# Nanobody edits against a YfcL family protein

The target is a YfcL family protein from Reinekea.

Target sequence: MSNLTADLNLEATQWSTQTVSALKQYEQSCADDQLFYIGYLIPLVERLELEDESLQATVEQWHTNYRGYVEQCMAEDNMSASDRQGVLQVFTEVLG

Starting nanobody, numbered sequentially rather than by an antibody scheme: QVQLVESGGGLVQAGGSLRLSCAASGFTFPILLSGWYRQAPGKEREFVAAIIVRGGSTYYADSVKGRFTISRDNAKNTVYLQMNSLKPEDTAVYYCAVSTNGYGRIRGDYDYWGQGTQVTVSS

All structures and binding outcomes here are computed predictions, and none has been measured.

## Trial 1: serine in place of Pro30, leucine in place of Tyr59

The binder's Pro30, in CDR1, rests against target Asp77. Its Tyr59, in CDR2, touches target Leu35, Phe36 and Gly39, and hydrogen-bonds to Glu27 and the backbone of Leu35 and Gly39.

The pair is expected to help, and the variant becomes the incumbent, the best design so far. Ser30 has no stable contact, while Leu59 keeps target Leu35 and Phe36. Elsewhere, binder Arg105 gains a salt bridge to target Asp33, and binder Asn101 pairs backbone to backbone with target Ser80. These indirect gains may explain the benefit.

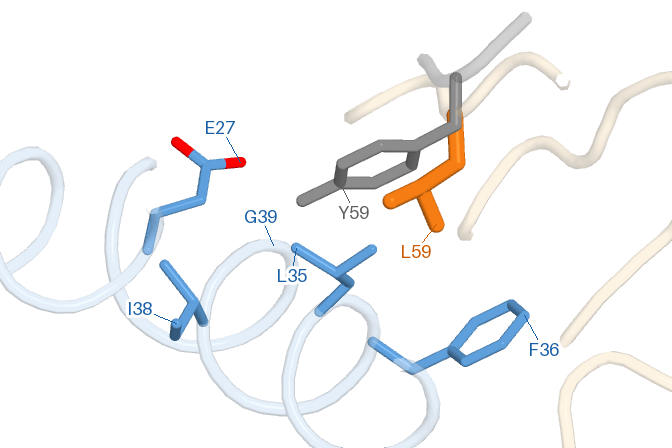
Leucine (orange) in place of binder Tyr59 (gray), with target residues in blue, including Glu27, Leu35, Phe36 and Gly39. Only one of the repeated predictions is pictured each time, with dashes for its possible hydrogen bonds; the text follows the consensus of the predictions, so the two can differ.

## Trial 2: alanine in place of Asn101, serine in place of Gly104

In the binder's CDR3, Asn101 makes its backbone bond to target Ser80, and Gly104 grazes target Phe36.

These edits are expected to hurt badly and are dropped. The variant cannot be placed reliably on the target. The loop may need glycine's flexibility, but neither edit is tested alone.

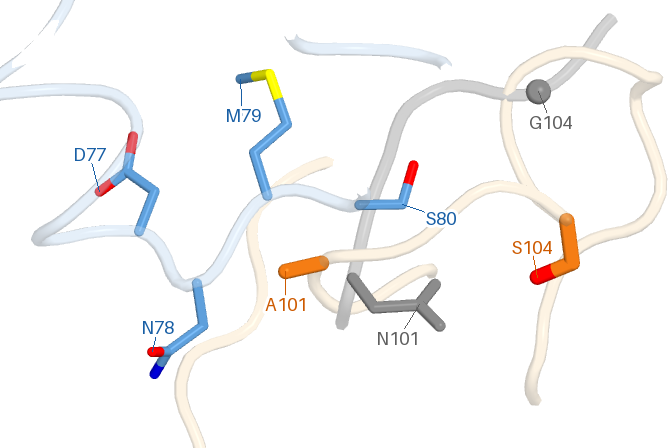
Alanine and serine in place of binder Asn101 and Gly104, overlaid on the earlier pose near target Asp77 through Ser80.

## Trial 3: glutamine in place of Tyr103, lysine in place of Arg107

The binder's Tyr103, in CDR3, lies against target Phe36, Tyr37, Tyr40 and Met79, and its backbone hydrogen-bonds to Asp83. Binder Arg107 has no lasting contact.

The combination is expected to help, and both edits are kept. Gln103 retains only the backbone bond, and Lys107 finds no steady partner. Binder Ser30 now engages target Asp77 and Asn78 through hydrogen bonds, although binder Leu32, Ile52 and Leu59 lose some packing. Removing the ring may let the nanobody settle differently, but the credit cannot be divided between the edits.

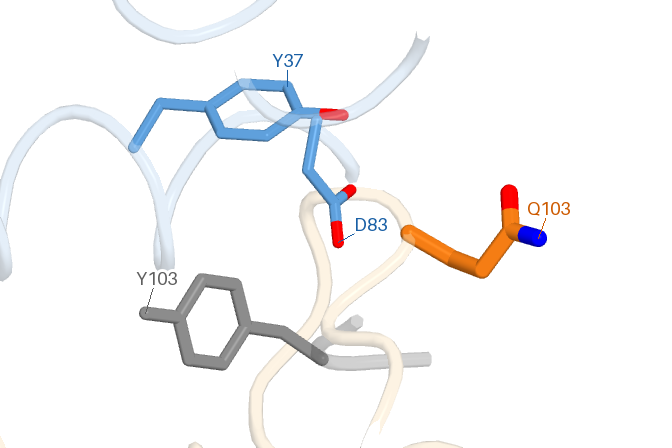
Glutamine in place of binder Tyr103, with the earlier binder superimposed, near target Tyr37 and Asp83.

## Trial 4: glycine in place of Ser57

The binder's Ser57, in CDR2, sits against target Gly39 and hydrogen-bonds to its backbone.

Glycine is expected to hurt greatly, so serine stays. Gly57 only brushes target Gly39 and Pro43, and binder Ser30 loses its contacts. A target glycine leaves the helix backbone exposed, and a binder side chain is probably needed to cover it.

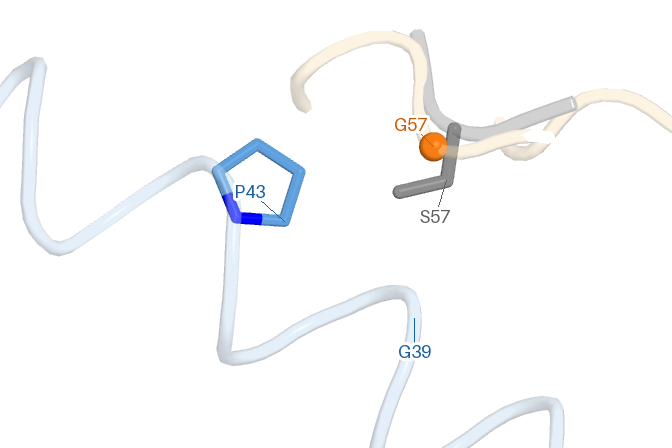
Glycine in place of binder Ser57, near target Gly39 and Pro43.

## Trial 5: tyrosine in place of Leu59

In the incumbent, binder Leu59 no longer holds a steady contact. This edit restores the starting residue.

It is expected to help greatly and joins the incumbent. Tyr59 hydrogen-bonds to target Glu27 and leans on Leu35. Binder Ile52 regains target Tyr40, while binder Leu33 leaves target Phe36. Tyrosine likely suits this spot because it offers both a ring for packing and a hydroxyl for the acid. An edit carried in a favorable pair, as leucine was, can still be worth undoing.

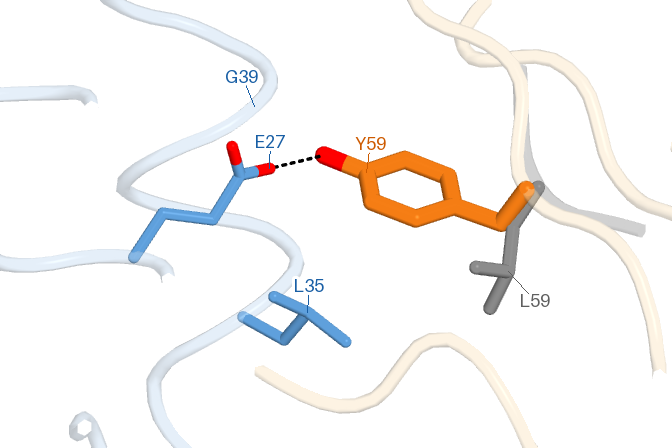
Tyrosine in place of binder Leu59, near target Glu27, Leu35 and Gly39.

## Trial 6: phenylalanine in place of Gly55

The binder's Gly55, in CDR2, just grazes target Pro43.

The ring is expected to hurt severely and is not kept. Phe55 touches target Tyr40, Pro43, Leu44 and Arg47, but binder Ile52 loses target Tyr40, binder Arg54 loses target Leu44, and binder Ser30 loses target Asn78. The added contacts seem to displace more valuable ones.

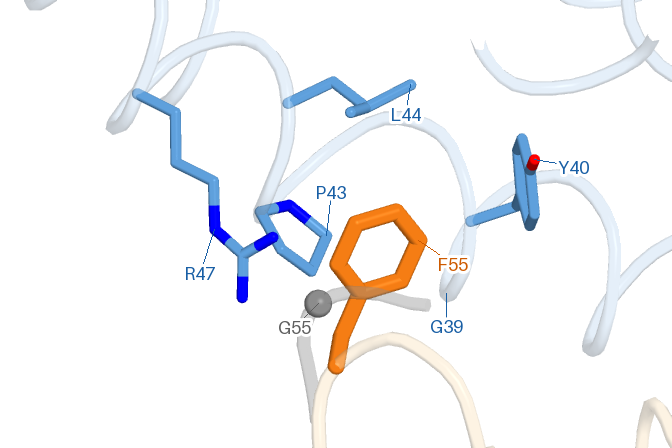
Phenylalanine in place of binder Gly55, near target Tyr40, Pro43, Leu44 and Arg47.

## Trial 7: glycine in place of Leu32, isoleucine in place of Arg105

The binder's Leu32, in CDR1, now meets target Phe36, and its Arg105, in CDR3, lies against target Asp33.

Together the edits are expected to hurt badly, and the incumbent stands. No dependable binding arrangement emerges. Losing hydrophobic cover for a ring, or a positive charge beside an acid, could be responsible.

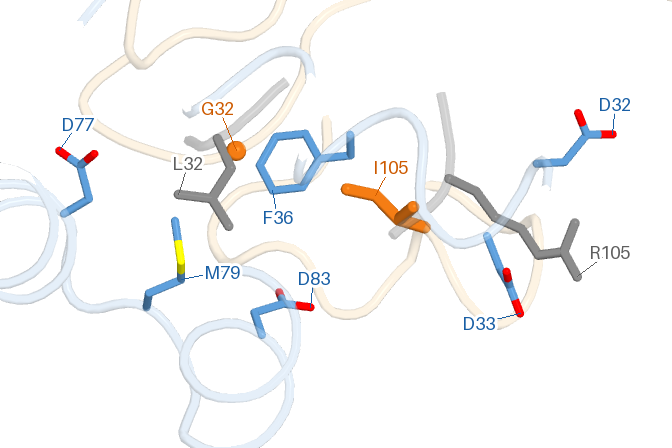
Glycine and isoleucine in place of binder Leu32 and Arg105, overlaid on the earlier pose near target Asp33 and Phe36.

## Trial 8: arginine in place of Ser30, aspartate in place of Gly55

The binder's Ser30 hydrogen-bonds to target Asn78 and the Asp77 backbone, while its Gly55 skims target Pro43.

This pair is expected to hurt greatly and is discarded. Its placement is too uncertain for contacts to explain why. Both edits add bulk and charge where small residues sat, so crowding is plausible.

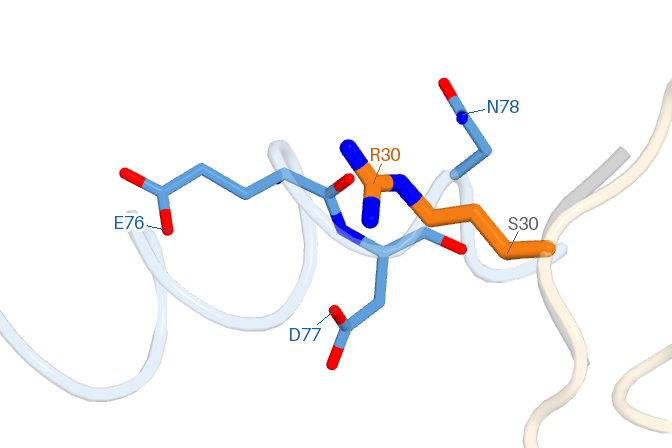
Arginine in place of binder Ser30, overlaid on the earlier pose near target Glu76, Asp77 and Asn78.

## Trial 9: tryptophan in place of Arg54, glutamate in place of Gly102

The binder's Arg54, in CDR2, lies along target Tyr40, Leu44 and Cys73 and forms salt bridges with Glu76 and Asp77, despite the target's nearby Arg47. Binder Gly102 hydrogen-bonds through its backbone to target Asp83.

The edits are expected to hurt severely, and neither is retained. The complex has no reliable geometry. Tryptophan cannot form the salt bridges, and glutamate may repel target Asp83.

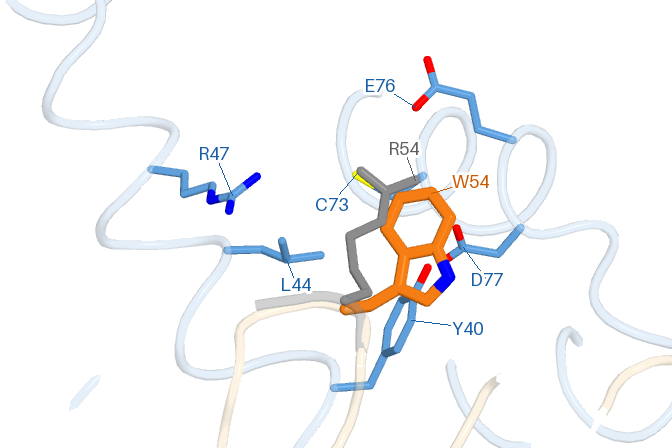
Tryptophan in place of binder Arg54, overlaid on the earlier pose near target Tyr40, Glu76 and Asp77.

## Trial 10: aspartate in place of Phe29

The binder's Phe29, in CDR1, has no persistent contact with the target.

The edit is expected to make little difference, and the incumbent is unchanged. Asp29 also lacks a partner, which probably explains why so drastic a chemical change is tolerated.

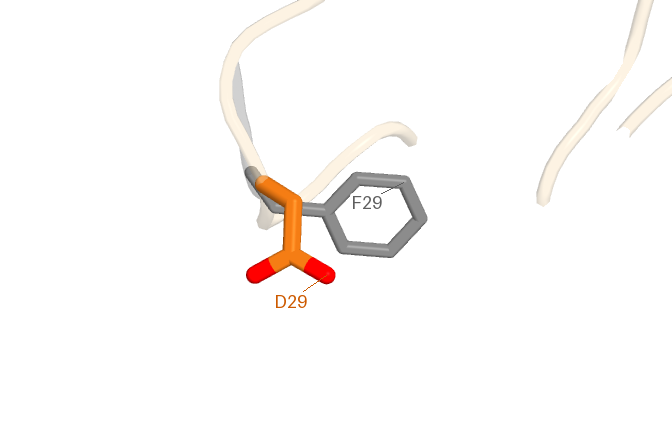
Aspartate in place of binder Phe29, with no target residue close enough to draw.

## Trial 11: tyrosine in place of Asn101, glutamate in place of Gln103

The binder's Asn101 hydrogen-bonds to target Ser80, and the backbone of its Gln103 to target Asp83.

These changes are expected to hurt badly and are set aside. No trustworthy contacts can be read. Glutamate may be repelled by target Asp83, though this trial cannot separate that from the tyrosine's effect.

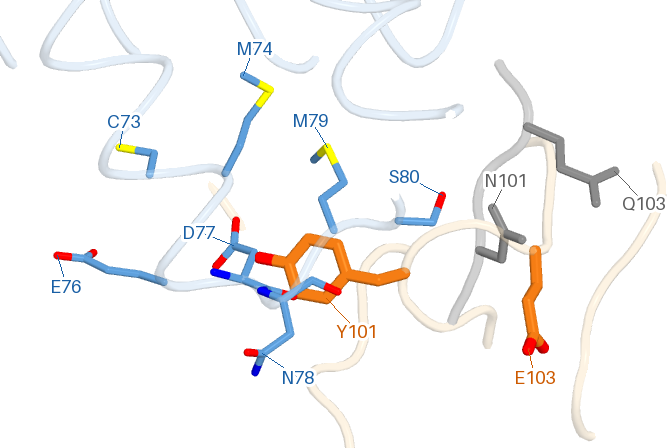
Tyrosine and glutamate in place of binder Asn101 and Gln103, overlaid on the earlier pose near target Glu76 through Ser80.

## Trial 12: phenylalanine in place of Ile52

The binder's Ile52, in CDR2, nestles among target Phe36, Gly39 and Tyr40.

Phenylalanine is expected to hurt greatly, so isoleucine remains. The variant has no convincing position on the target. Both residues are hydrophobic, which suggests that the ring is the wrong size or shape for this space.

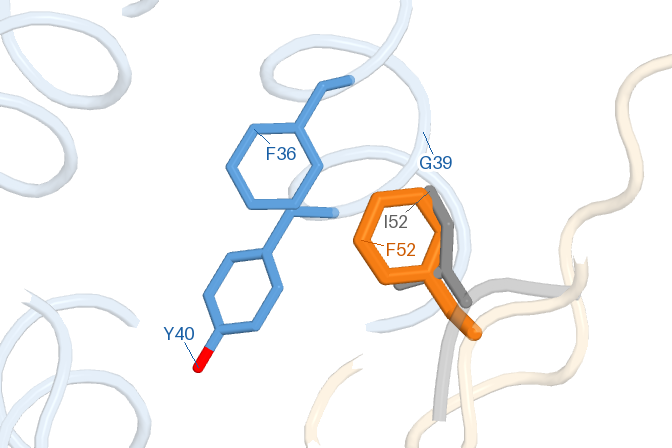
Phenylalanine in place of binder Ile52, near target Phe36, Gly39 and Tyr40.

## Trial 13: proline in place of Leu33, histidine in place of Asn101

The binder's Leu33, in CDR1, has no steady partner in the incumbent, while its Asn101 bonds to target Ser80.

The pair is expected to hurt severely and is rejected. How it would sit on the target is unclear. Proline might distort the CDR1 backbone, or histidine might fit poorly.

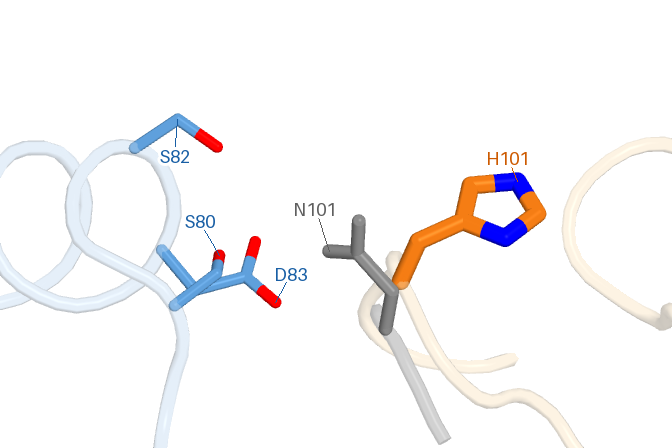
Histidine in place of binder Asn101, overlaid on the earlier pose near target Ser80, Ser82 and Asp83.

## Trial 14: phenylalanine in place of Arg54

The binder's Arg54, with its packing on target Tyr40, Leu44 and Cys73 and its salt bridges to Glu76 and Asp77, is now edited alone.

This is expected to hurt greatly, and arginine stays. As with tryptophan, no reliable complex results. An aromatic ring apparently cannot replace a long side chain that ends in a positive charge.

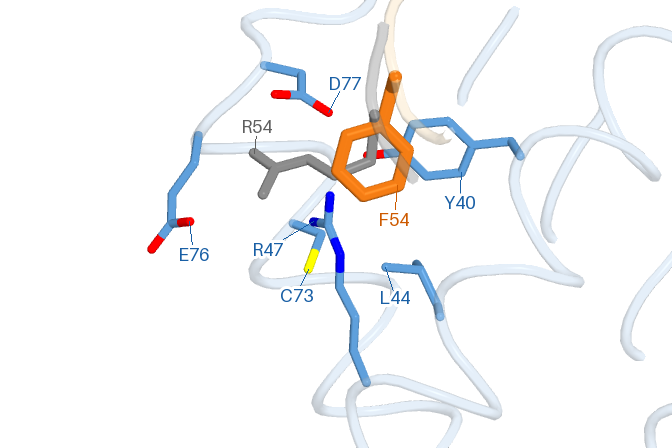
Phenylalanine in place of binder Arg54, near target Tyr40, Leu44, Glu76 and Asp77.

## Trial 15: leucine in place of Ser57, tyrosine in place of Asn101

The binder's Ser57 touches and hydrogen-bonds to target Gly39, and its Asn101 bonds to target Ser80.

Predicted binding is about the same, and the incumbent holds. Both hydrogen bonds disappear, but Leu57 still covers target Gly39, and Tyr101 brushes target Asp83. Set beside the glycine result, this suggests that packing matters more than the bond at position 57. It also points toward glutamate as the problem in trial 11, unless leucine compensates here.

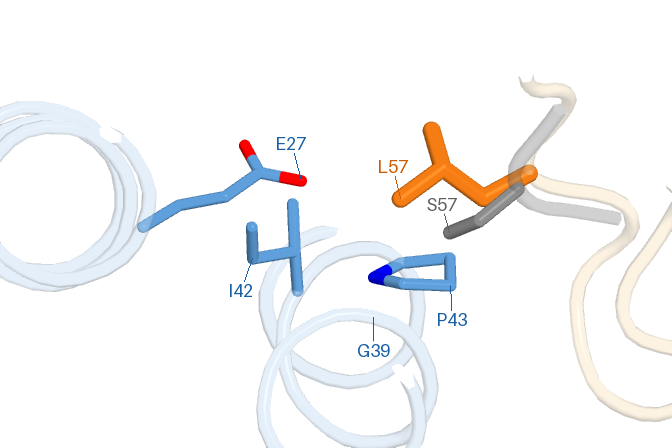
Leucine in place of binder Ser57, near target Glu27, Gly39, Ile42 and Pro43.

## Trial 16: serine in place of Gly55, methionine in place of Arg105

The binder's Gly55 lightly meets target Pro43, and its Arg105 rests on target Asp33.

The edits are expected to hurt badly and are dropped. Ser55 bonds to the target's Gly39 backbone and touches Pro43, while Met105 lies on target Phe36. The nanobody shifts, and its Ser30, Leu32 and Arg54 all lose contacts. As in trial 6, local gains may come at the expense of the wider fit.

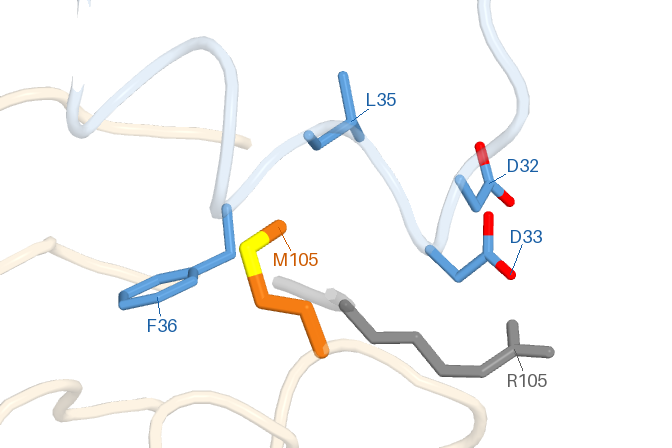
Methionine in place of binder Arg105, near target Asp32, Asp33, Leu35 and Phe36.

## Trial 17: arginine in place of Leu32

The binder's Leu32 lies against target Phe36.

Arginine is expected to hurt severely and is not adopted. The variant's placement is unresolved. Together with the glycine in trial 7, this suggests a need for a medium-sized hydrophobic side chain.

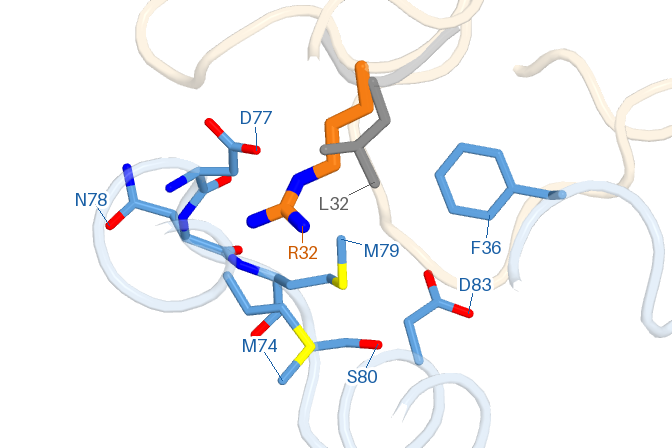
Arginine in place of binder Leu32, overlaid on the earlier pose near target Phe36, Asp77 and Met79.

## Trial 18: aspartate in place of Ser30

The binder's Ser30 touches target Asp77 and hydrogen-bonds to its backbone and to Asn78.

The edit is expected to be roughly neutral, so serine is retained. Asp30 loses the backbone bond but keeps the other contacts. A small polar residue seems sufficient, even an acidic one.

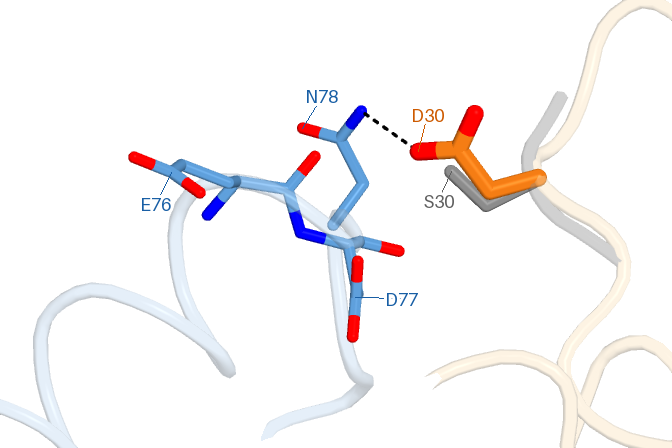
Aspartate in place of binder Ser30, near target Glu76, Asp77 and Asn78.

## What this target wants from a binder

The best design is the incumbent from trial 5, which is predicted to bind far better than the start. It carries serine in place of Pro30, glutamine in place of Tyr103 and lysine in place of Arg107, with Tyr59 restored.

Final sequence: QVQLVESGGGLVQAGGSLRLSCAASGFTFSILLSGWYRQAPGKEREFVAAIIVRGGSTYYADSVKGRFTISRDNAKNTVYLQMNSLKPEDTAVYYCAVSTNGQGRIKGDYDYWGQGTQVTVSS

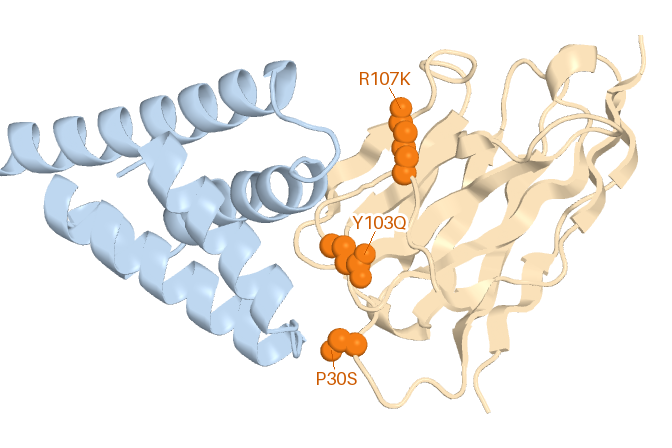
The final complex, with the target pale blue, the binder pale orange and side chains that differ from the start as orange spheres.

The predictions are clearest for the binder's CDR2. They favor isoleucine at 52 against target Phe36, Gly39 and Tyr40, arginine at 54 for target Glu76 and Asp77, and tyrosine at 59 for target Glu27 and Leu35. They also favor glycine at 55 and a side chain at 57 that covers target Gly39.

In CDR1, they favor a small polar residue at 30, beside target Asp77 and Asn78, and leucine at 32, against target Phe36. CDR3 works largely through its backbone: binder Gly102 and Gln103 bond to target Asp83, and binder Gly104 to target Gln34 through Tyr37. Binder Arg105 meets target Asp33, and the untested binder Ile106 covers target Leu35 and Phe36.

The predictions disfavor aromatic rings at binder positions 52, 54 and 55, glycine at 57 and arginine at 32. Paired edits suggest, less firmly, avoiding acids at 102 and 103 and leaving Gly104 and Arg105 alone.